Mutations in a nanobody designed against an archaeal N-acetyltransferase

The target was an N-acetyltransferase from Nitrososphaerota, possibly a single domain of it: MKNDEIFVKLRSVKKSDCIFLYDLLKERDPRANISHKKMPSFAQHVKFVMSKPYSKWYIIETFKNAVGSIYLTKDNEIGIFIKKDLHGKGIASLAINLLMKKHPRFRYLANVNPKNKKSIQFFKNQKFHLIQHTYELEK

The starting nanobody (VHH), numbered sequentially, was: QVQLVESGGGLVQSGDSLRLSCTASGRTSGIFSMGWYRQAPGKRRELVADIIVGVDTNYADSVKGRFTISRDNTKDTVYLQMNSLKPEDTAVYYCNADKPYDFGEYWGKGTQVTVSS

The predicted pose of the binder on its target:
């Protein structure tokens, strides 16, 4: 009957979430990460999380299990990250819709690495339009 | 989109001091670190100093004790105080900002520092 139904809840980030958020950062596909000189140390990560760097930052939960995170900046930028083993289950779509309902803005932006085809397709399916390319020349 | 604008470069003599500044503007939420890299002609770009989460500083061995990186209270501007400059400090100095959580890395256009003997 409803064994495929996903229930999603957004809960504000707190200090106890630092380990989960750090593990999410570790999972990232190198092709999706433009800035990757060195992985932040855990101590630096905790300081970053506690500095409240985003206007809104939530843990995405299903049945009280942390499954991802989503943030919204003061400049209307959304970042969304789901545990790798839970991709393809509609969790990101549900989370982004909850975020937009909770925080109406005149527009929303997403910054996506051009090598991250899954994220590009996700935002296209959410009806986002490409508005900018950034080209780099390194000497 | 983050724009980084450097200032403070110039021509000075060995032993002099310079202070570089870099101001970030635009979509600055999520900046994790800011810092300075330099590139001399014919050499690879190298880290000079960075400041992570506004508090943790790192320096290249060649500048320790001579250069100091700092950040203003708004955290949108970083400074590089360069004391006891040497001819080998001659380079273009580039501001850099990093957002590891949203896949952003940003560079300024660079400012020339030339140290004559």
């Amino acid at each position: 009957m409803k064994n495929d139904e996903i229930f999603v809840k957004l809960r504000s980030v707190k200090k106890s979430d630092c380990i989960f958020l750090y593990d999410l950062l570790k999972e990232r596909d190198p092709r999706a990460n433009i800035s990757h000189k060195k992985m932040p140390s855990f101590a630096q990560h905790v300081k970053f999380v506690m500095s409240k760097p985003y206007s809104k930052w939530y843990i995405i939960e299903t049945f009280k299990n942390a499954v991802g995170s989503i943030y919204l900046t003061k400049d209307n930028e959304i970042g969304i990250f789901i545990k790798k083993d839970l991709h393809g289950k509609g969790i990101a779509s549900l989370a982004i819709n909850l975020l937009m309902k909770k925080h109406p803005r005149f527009r929303y932006l997403a910054n996506v690495n051009p090598k991250n085809k899954k994220s590009i397709q996700f935002f296209k399916n959410q009806k986002f339009h490409l508005i900018q390319h950034t080209y780099e020349l390194e000497k | 989109q983050v724009q980084l604008v450097e200032s403070g470069g110039g021509l000075v003599q060995s032993g002099d001091s310079l202070r570089l500044s870099c101001t970030a503007s635009g979509r600055t939420s999520g900046i994790f670190s800011m810092g300075w890299y330099r590139q001399a002609p014919g050499k690879r770009r190298e880290l000079v100093a960075d400041i992570i989460v506004g508090v943790d500083t790192n320096y290249a061995d060649s500048v320790k004790g001579r250069f100091t990186i700092s950040r203003d209270n708004t955290k949108d501007t970083v400074y590089l105080q360069m004391n006891s400059l040497k001819p080998e400090d001659t380079a273009v100095y580039y501001c850099n900002a990093d957002k590891p959580y949203d896949f952003g890395e940003y560079w300024g256009k660079g400012t020339q520092v030339t140290v004559s003997s």

All structures and outcomes were computed, so each verdict rests on a predicted interface rather than on an experiment.

The first variant carried D102P in CDR3, where the binder's Asp102 only grazed target Tyr71. It was predicted to bind far less strongly than its parent, the starting design. Pro102 rested against target Asn111, while the binder's Tyr101 gained a backbone hydrogen bond to target Tyr71 and stopped packing against His45. Proline may have shifted the loop, but these contacts did not explain so large a loss.

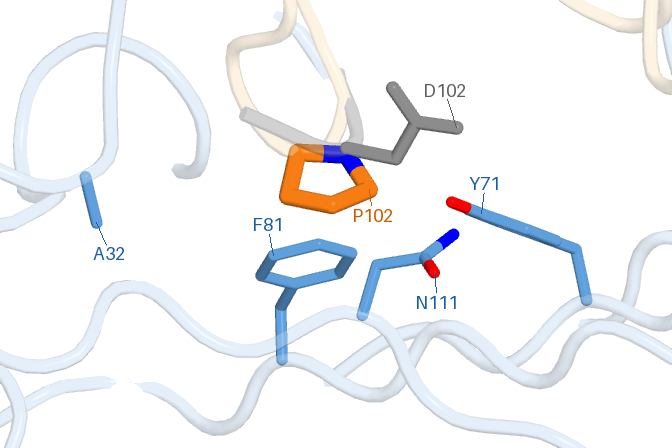
D102P, with the old side chain in gray, the new one in orange, and target Ala32, Tyr71, Phe81 and Asn111 in blue. Dashes in these pictures mark polar contacts in a single prediction; the text goes by what most predictions agree on, which may be fewer bonds.

F32L replaced a CDR1 phenylalanine that lay against target Pro40, Gln44 and Phe48. The variant's affinity was estimated to be lower than the parent's. Leucine kept the contacts with Pro40 and Phe48 but no longer reached Gln44, suggesting that the broad aromatic ring covered this patch better.

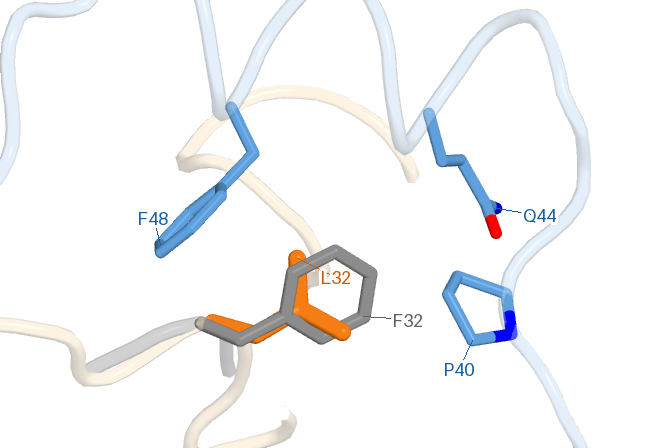
F32L with target Pro40, Gln44 and Phe48.

I52T altered a CDR2 isoleucine that packed against target Gln44. With this mutation, the modelled complex seemed about as tightly bound as the parent's, and the parent was kept. Threonine only brushed Gln44, and the binder's Val53 lost its contact with target Lys47. Neither contact appeared essential.

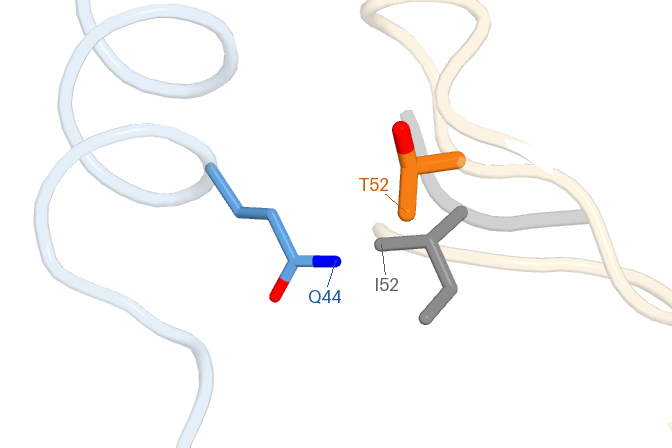
I52T beside target Gln44.

The next variant combined G26T in CDR1 with Y101N and F103I in CDR3. Gly26 had lain at the edge of target Lys74 and Asp75. Tyr101 had packed against target Leu25, His45 and Phe48 and hydrogen-bonded to His45, while Phe103 had covered target Arg28, Ala32 and Asn33. Binding was predicted to be much weaker than the parent's, and no reliable pose emerged. Removing both aromatic rings plausibly stripped CDR3 of much of its packing, although the individual effects could not be separated.

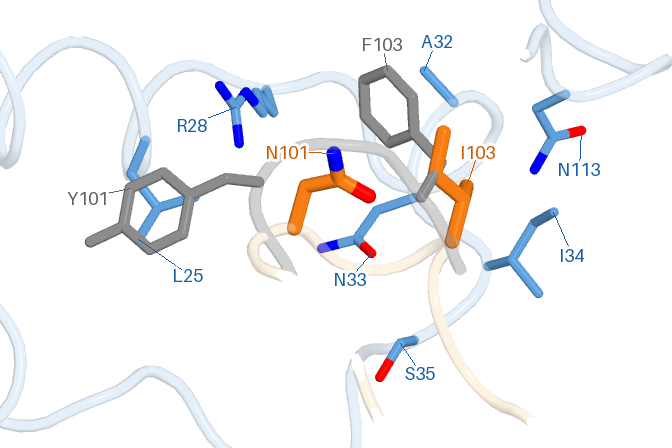
Y101N and F103I laid onto the parent's pose, with target Leu25, Arg28, Ala32 and Asn33.

V55G in CDR2 was then tested with P100L and D102P in CDR3. Val55 had barely reached target Lys47, Pro100 had rested on target Pro40, and Asp102 had grazed target Tyr71. The estimated affinity was higher than the parent's, and this variant became the new parent. Gly55 made no steady contact, Leu100 still packed against Pro40, and Pro102 lightly touched target Tyr71, Phe81 and Asn111.

Elsewhere, the binder's Tyr101 reached target Trp57, and target Lys37 gained a salt bridge from the binder's Asp98 and packing from its Tyr37. The binder's Val53 lost contact with target Lys47. Since D102P alone had fared badly, its effect evidently depended on its companions. Perhaps moving the proline from position 100 to 102 reseated the loop, but no single mutation could be credited.

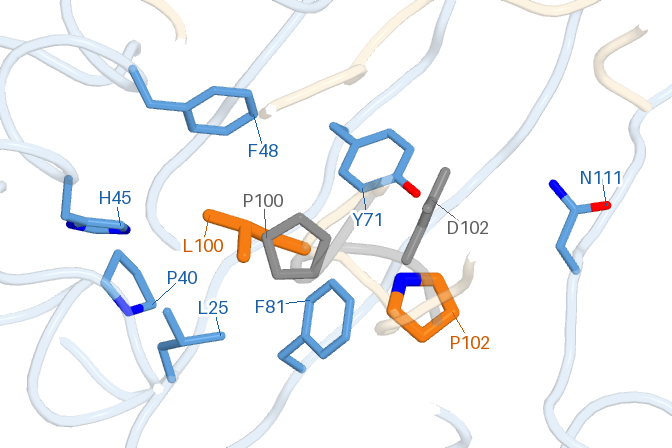
P100L and D102P with target Pro40, Phe48, Tyr71, Phe81 and Asn111.

G104L added a side chain at a CDR3 position that had no steady target contact. The predicted complex seemed just as tightly bound as before, so the mutation was not carried forward. Leu104 packed against target Asn111, and the binder's Gln1 gained a hydrogen bond to target Gln132. There was apparently room here, but little reward for filling it.

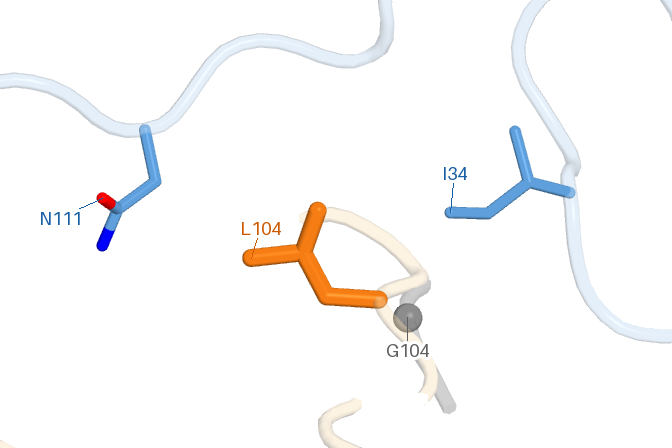
G104L with target Ile34 and Asn111.

S29F changed the CDR1 serine that sat against target Thr73. The variant was expected to bind far more weakly than the parent and could not be placed on the target with confidence. A large nonpolar ring was probably a poor fit beside Thr73 and the charged Lys74 and Asp75.

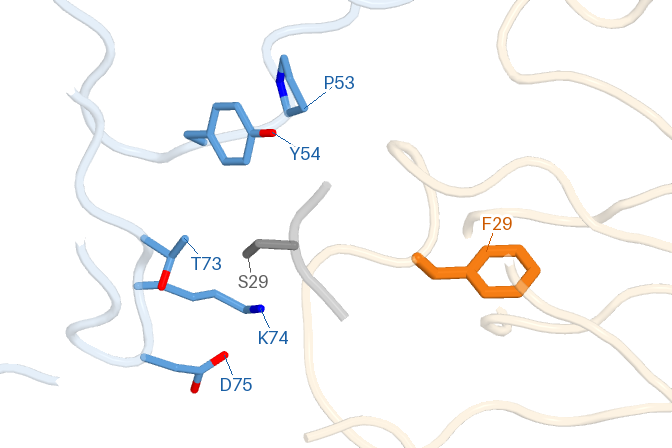
S29F laid onto the parent's pose, with target Thr73, Lys74 and Asp75.

G30P in CDR1 was combined with I52V and G54N in CDR2. Gly30 had formed a backbone-to-backbone hydrogen bond with target Pro53, while Ile52 and Gly54 had only skimmed target Gln44 and Lys47, respectively. The affinity was estimated to be far below the parent's, and no dependable pose was found. Proline lacks the amide hydrogen needed to donate such a bond, which made G30P a suspect, though the other mutations may have contributed.

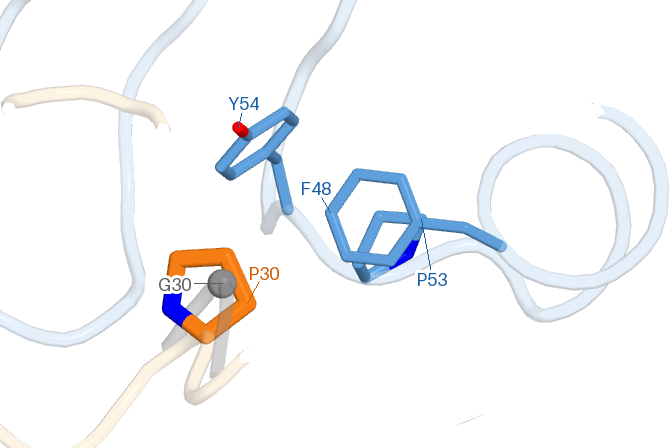
G30P with target Phe48, Pro53 and Tyr54.

G30L changed only the glycine that bonded to the backbone of target Pro53. The complex was predicted to be much more loosely bound than the parent's, again without a reliable pose. Leucine retains an amide hydrogen, so the problem was probably broader than the loss of a donor. A side chain may have crowded the target, or the loop may have needed a backbone conformation that glycine adopts most easily.

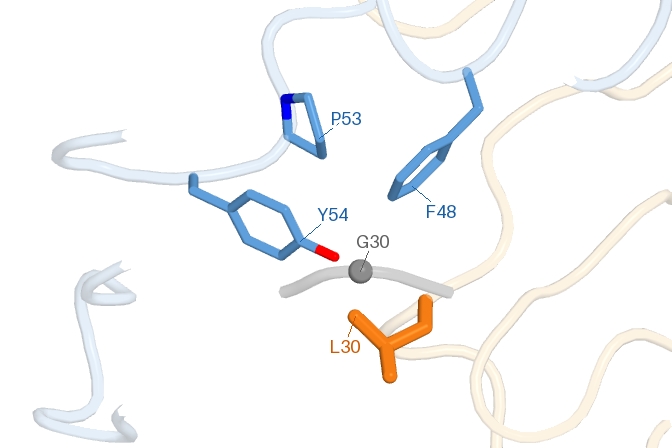
G30L with target Phe48, Pro53 and Tyr54.

N96Q, P102M and G104L were introduced together in CDR3. Asn96 had hydrogen-bonded to target Lys37, Pro102 had brushed target Tyr71, Phe81 and Asn111, and Gly104 had made no steady contact. The variant was predicted to bind less strongly than the parent. Gln96 kept the bond to Lys37, Met102 packed against Tyr71, and Leu104 met Asn111.

The binder also gained a salt bridge from Lys99 to target Glu77, a backbone hydrogen bond from Phe103 to target Asn113, and packing of Glu105 against target Ile34. However, its Tyr101 lost the backbone bond to Tyr71, and its Tyr37 left Lys37. Because G104L alone had been neutral, suspicion fell on the other mutations, which may have rearranged the loop at a cost the new contacts did not repay.

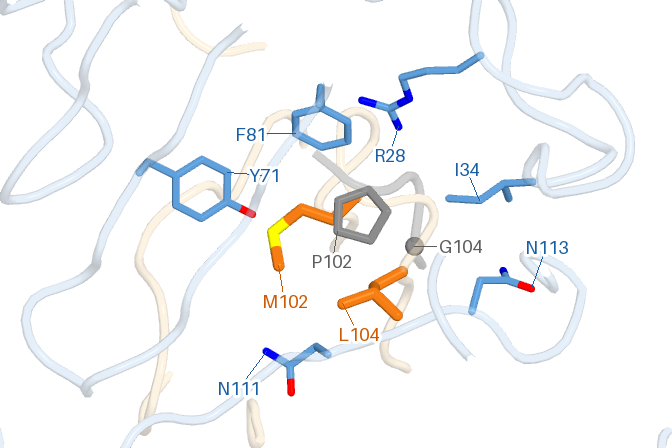
P102M and G104L with target Ile34, Tyr71, Phe81 and Asn111.

L100I exchanged the CDR3 leucine on target Pro40 for its isomer. The estimated affinity was close to that of the parent, which was retained. Ile100 packed against target Phe48 instead, and the binder's Tyr37 lost contact with target Lys37. Either aliphatic shape seemed to suit this hydrophobic patch.

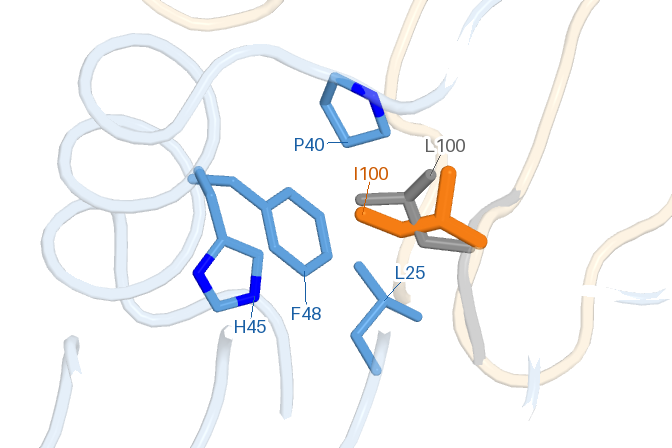
L100I with target Leu25, Pro40, His45 and Phe48.

S29H, D56T and D98R changed one residue in each CDR. Ser29 had packed against target Thr73, Asp56 had formed a hydrogen bond with target Gln44 and a salt bridge with Lys47, and Asp98 had formed a salt bridge with target Lys37. The modelled complex seemed far more loosely bound than the parent's. His29 stayed on Thr73 and added a hydrogen bond to target Asp75, but Thr56 and Arg98 barely reached the old partners. The binder's Tyr37 and Asn96 also lost hold of Lys37. Removing both salt bridges and placing a positive charge beside a lysine was a likely cause, although none of these mutations was tested alone.

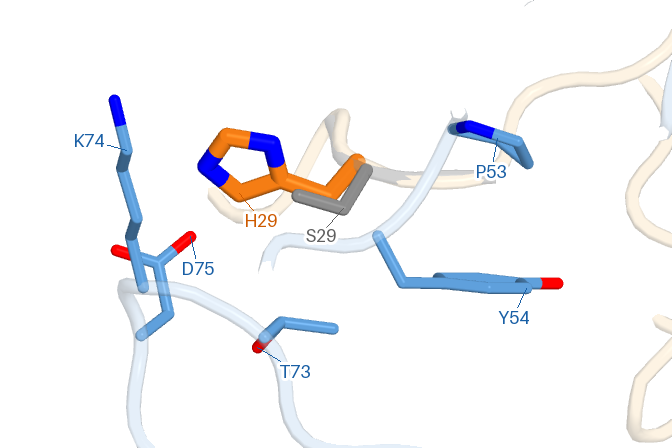
S29H with target Thr73, Lys74 and Asp75.

R27E and G30F in CDR1 were combined with V53A in CDR2. Arg27 had lain against target Asp75 and Glu77, near the like-charged Arg107. Gly30 had bonded to the backbone of target Pro53, and Val53 had packed against target Phe48. Predicted binding was much weaker than the parent's, with no trustworthy pose. Given the G30L result, G30F might have been enough to cause this, but a glutamate beside two acidic residues and a smaller side chain on Phe48 could also have hurt.

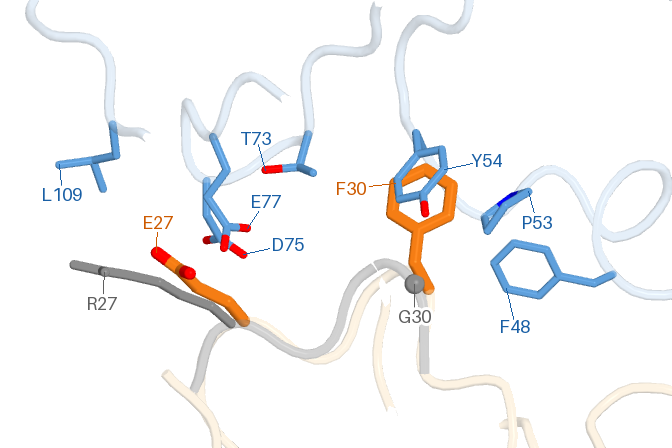
R27E and G30F laid onto the parent's pose, with target Phe48, Pro53, Asp75 and Glu77.

I52T was tested again, now in a parent whose Ile52 only grazed target Gln44. The variant's affinity was estimated to be higher than the parent's, and it became the new parent. Thr52 touched Gln44 just as lightly, and the binder's Tyr37 lost contact with target Lys37, so the contacts did not explain the gain. The same mutation had earlier been neutral, suggesting that its value depended on the surrounding sequence.

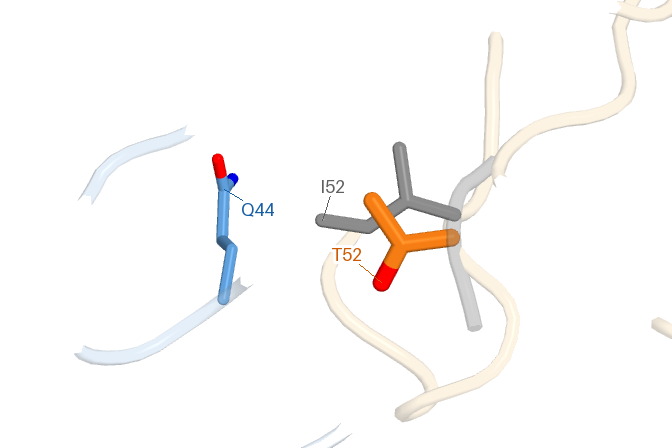
I52T in the later parent, beside target Gln44.

G54A added a methyl group to a CDR2 glycine that barely met target Lys47. The complex was predicted to be more loosely bound than the parent's. Ala54 packed against Lys47, and the binder's Phe103 gained contact with target Leu25. The added packing did not account for the loss, which may instead have reflected a preference for glycine in this turn.

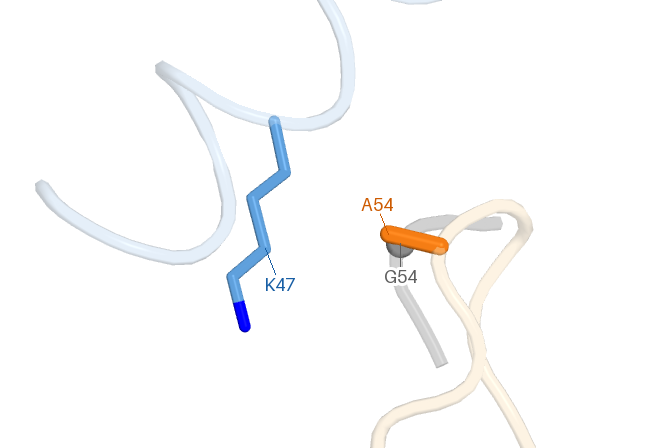
G54A beside target Lys47.

Y101P replaced the CDR3 tyrosine that packed against target Leu25, His45, Phe48, Trp57, Tyr71 and Phe81, with a hydrogen bond to His45 and a backbone hydrogen bond to Tyr71. The variant was predicted to bind less strongly than the parent. Pro101 kept the packing with Leu25, Tyr71 and Phe81 and made a backbone bond to target Tyr54, but no longer reached His45, Phe48 or Trp57. The binder's Pro102 settled against target Tyr71 and Asn111, and its Phe103 against Leu25, while its Asp98 lost the salt bridge to target Lys37. The small proline ring probably left this largely aromatic pocket underfilled.

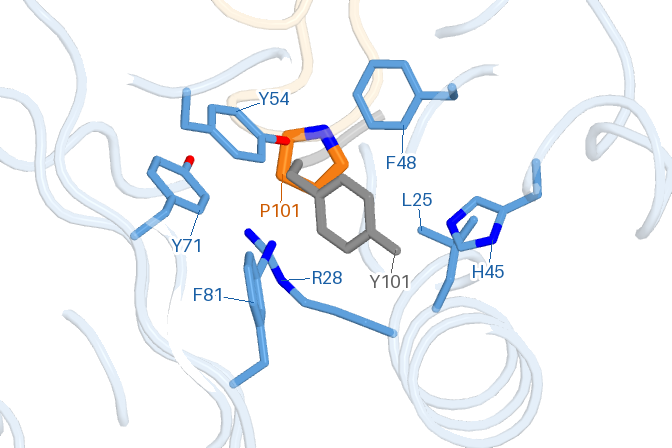
Y101P with target Leu25, His45, Phe48, Tyr54, Tyr71 and Phe81.

G30V, D56S and D98G were made together. Gly30 had lightly touched target Phe48, Pro53 and Tyr54. Asp56 had packed against target Gln44 and formed a salt bridge with Lys47, and Asp98 had paired with target Lys37. The estimated affinity was far lower than the parent's, and the pose could not be established. The variant both added a side chain at position 30 and removed the two carboxylates, and either change might have been responsible.

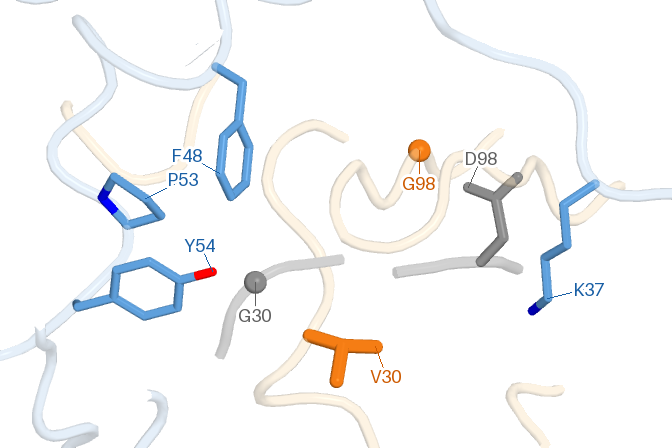
G30V and D98G with target Lys37, Phe48, Pro53 and Tyr54.

The best design overall carried I52T, V55G, P100L and D102P. It had a confidently modelled interface and was predicted to bind far more strongly than the starting nanobody. Its sequence was: QVQLVESGGGLVQSGDSLRLSCTASGRTSGIFSMGWYRQAPGKRRELVADITVGGDTNYADSVKGRFTISRDNTKDTVYLQMNSLKPEDTAVYYCNADKLYPFGEYWGKGTQVTVSS

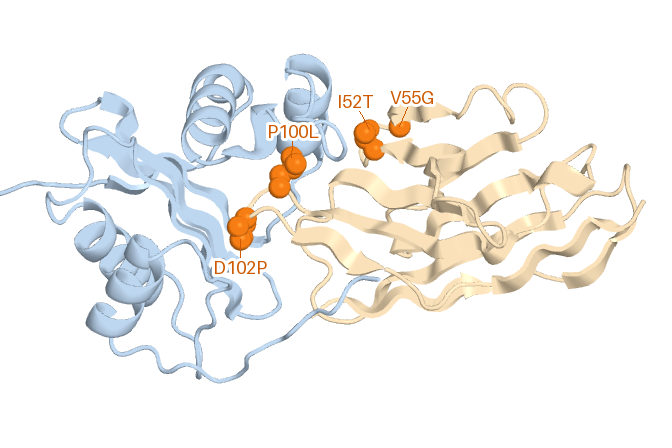
The final complex, with the target in pale blue, the binder in pale orange, and side chains that differ from the start as orange spheres.

Taken together, the predictions favored a large aromatic residue at binder position 101, where tyrosine filled the target pocket of Leu25, His45, Phe48, Trp57, Tyr71 and Phe81 and hydrogen-bonded to His45. They favored covering the target's Pro40 and Phe48 patch with phenylalanine at position 32 and leucine or isoleucine at 100, with the binder's Val53 also resting on Phe48. Acidic residues at 56 and 98 complemented target Lys47 and Lys37, and the binder's Asn96 and Glu105 also engaged Lys37. The binder's Arg27 lay against target Asp75 and Glu77. Support for these charged positions came only from modelled contacts and combined mutations.

The predictions also favored small residues at certain sites: serine at binder position 29 and glycine at 30 and 54. They argued against bulk at 29 or 30, smaller side chains at 32 or 101, and removal of the aspartates facing the target's lysines. Pro102 was favored only in company with Gly55 and Leu100, and Thr52 only once those three were in place. Additional contacts did not by themselves mean stronger predicted binding.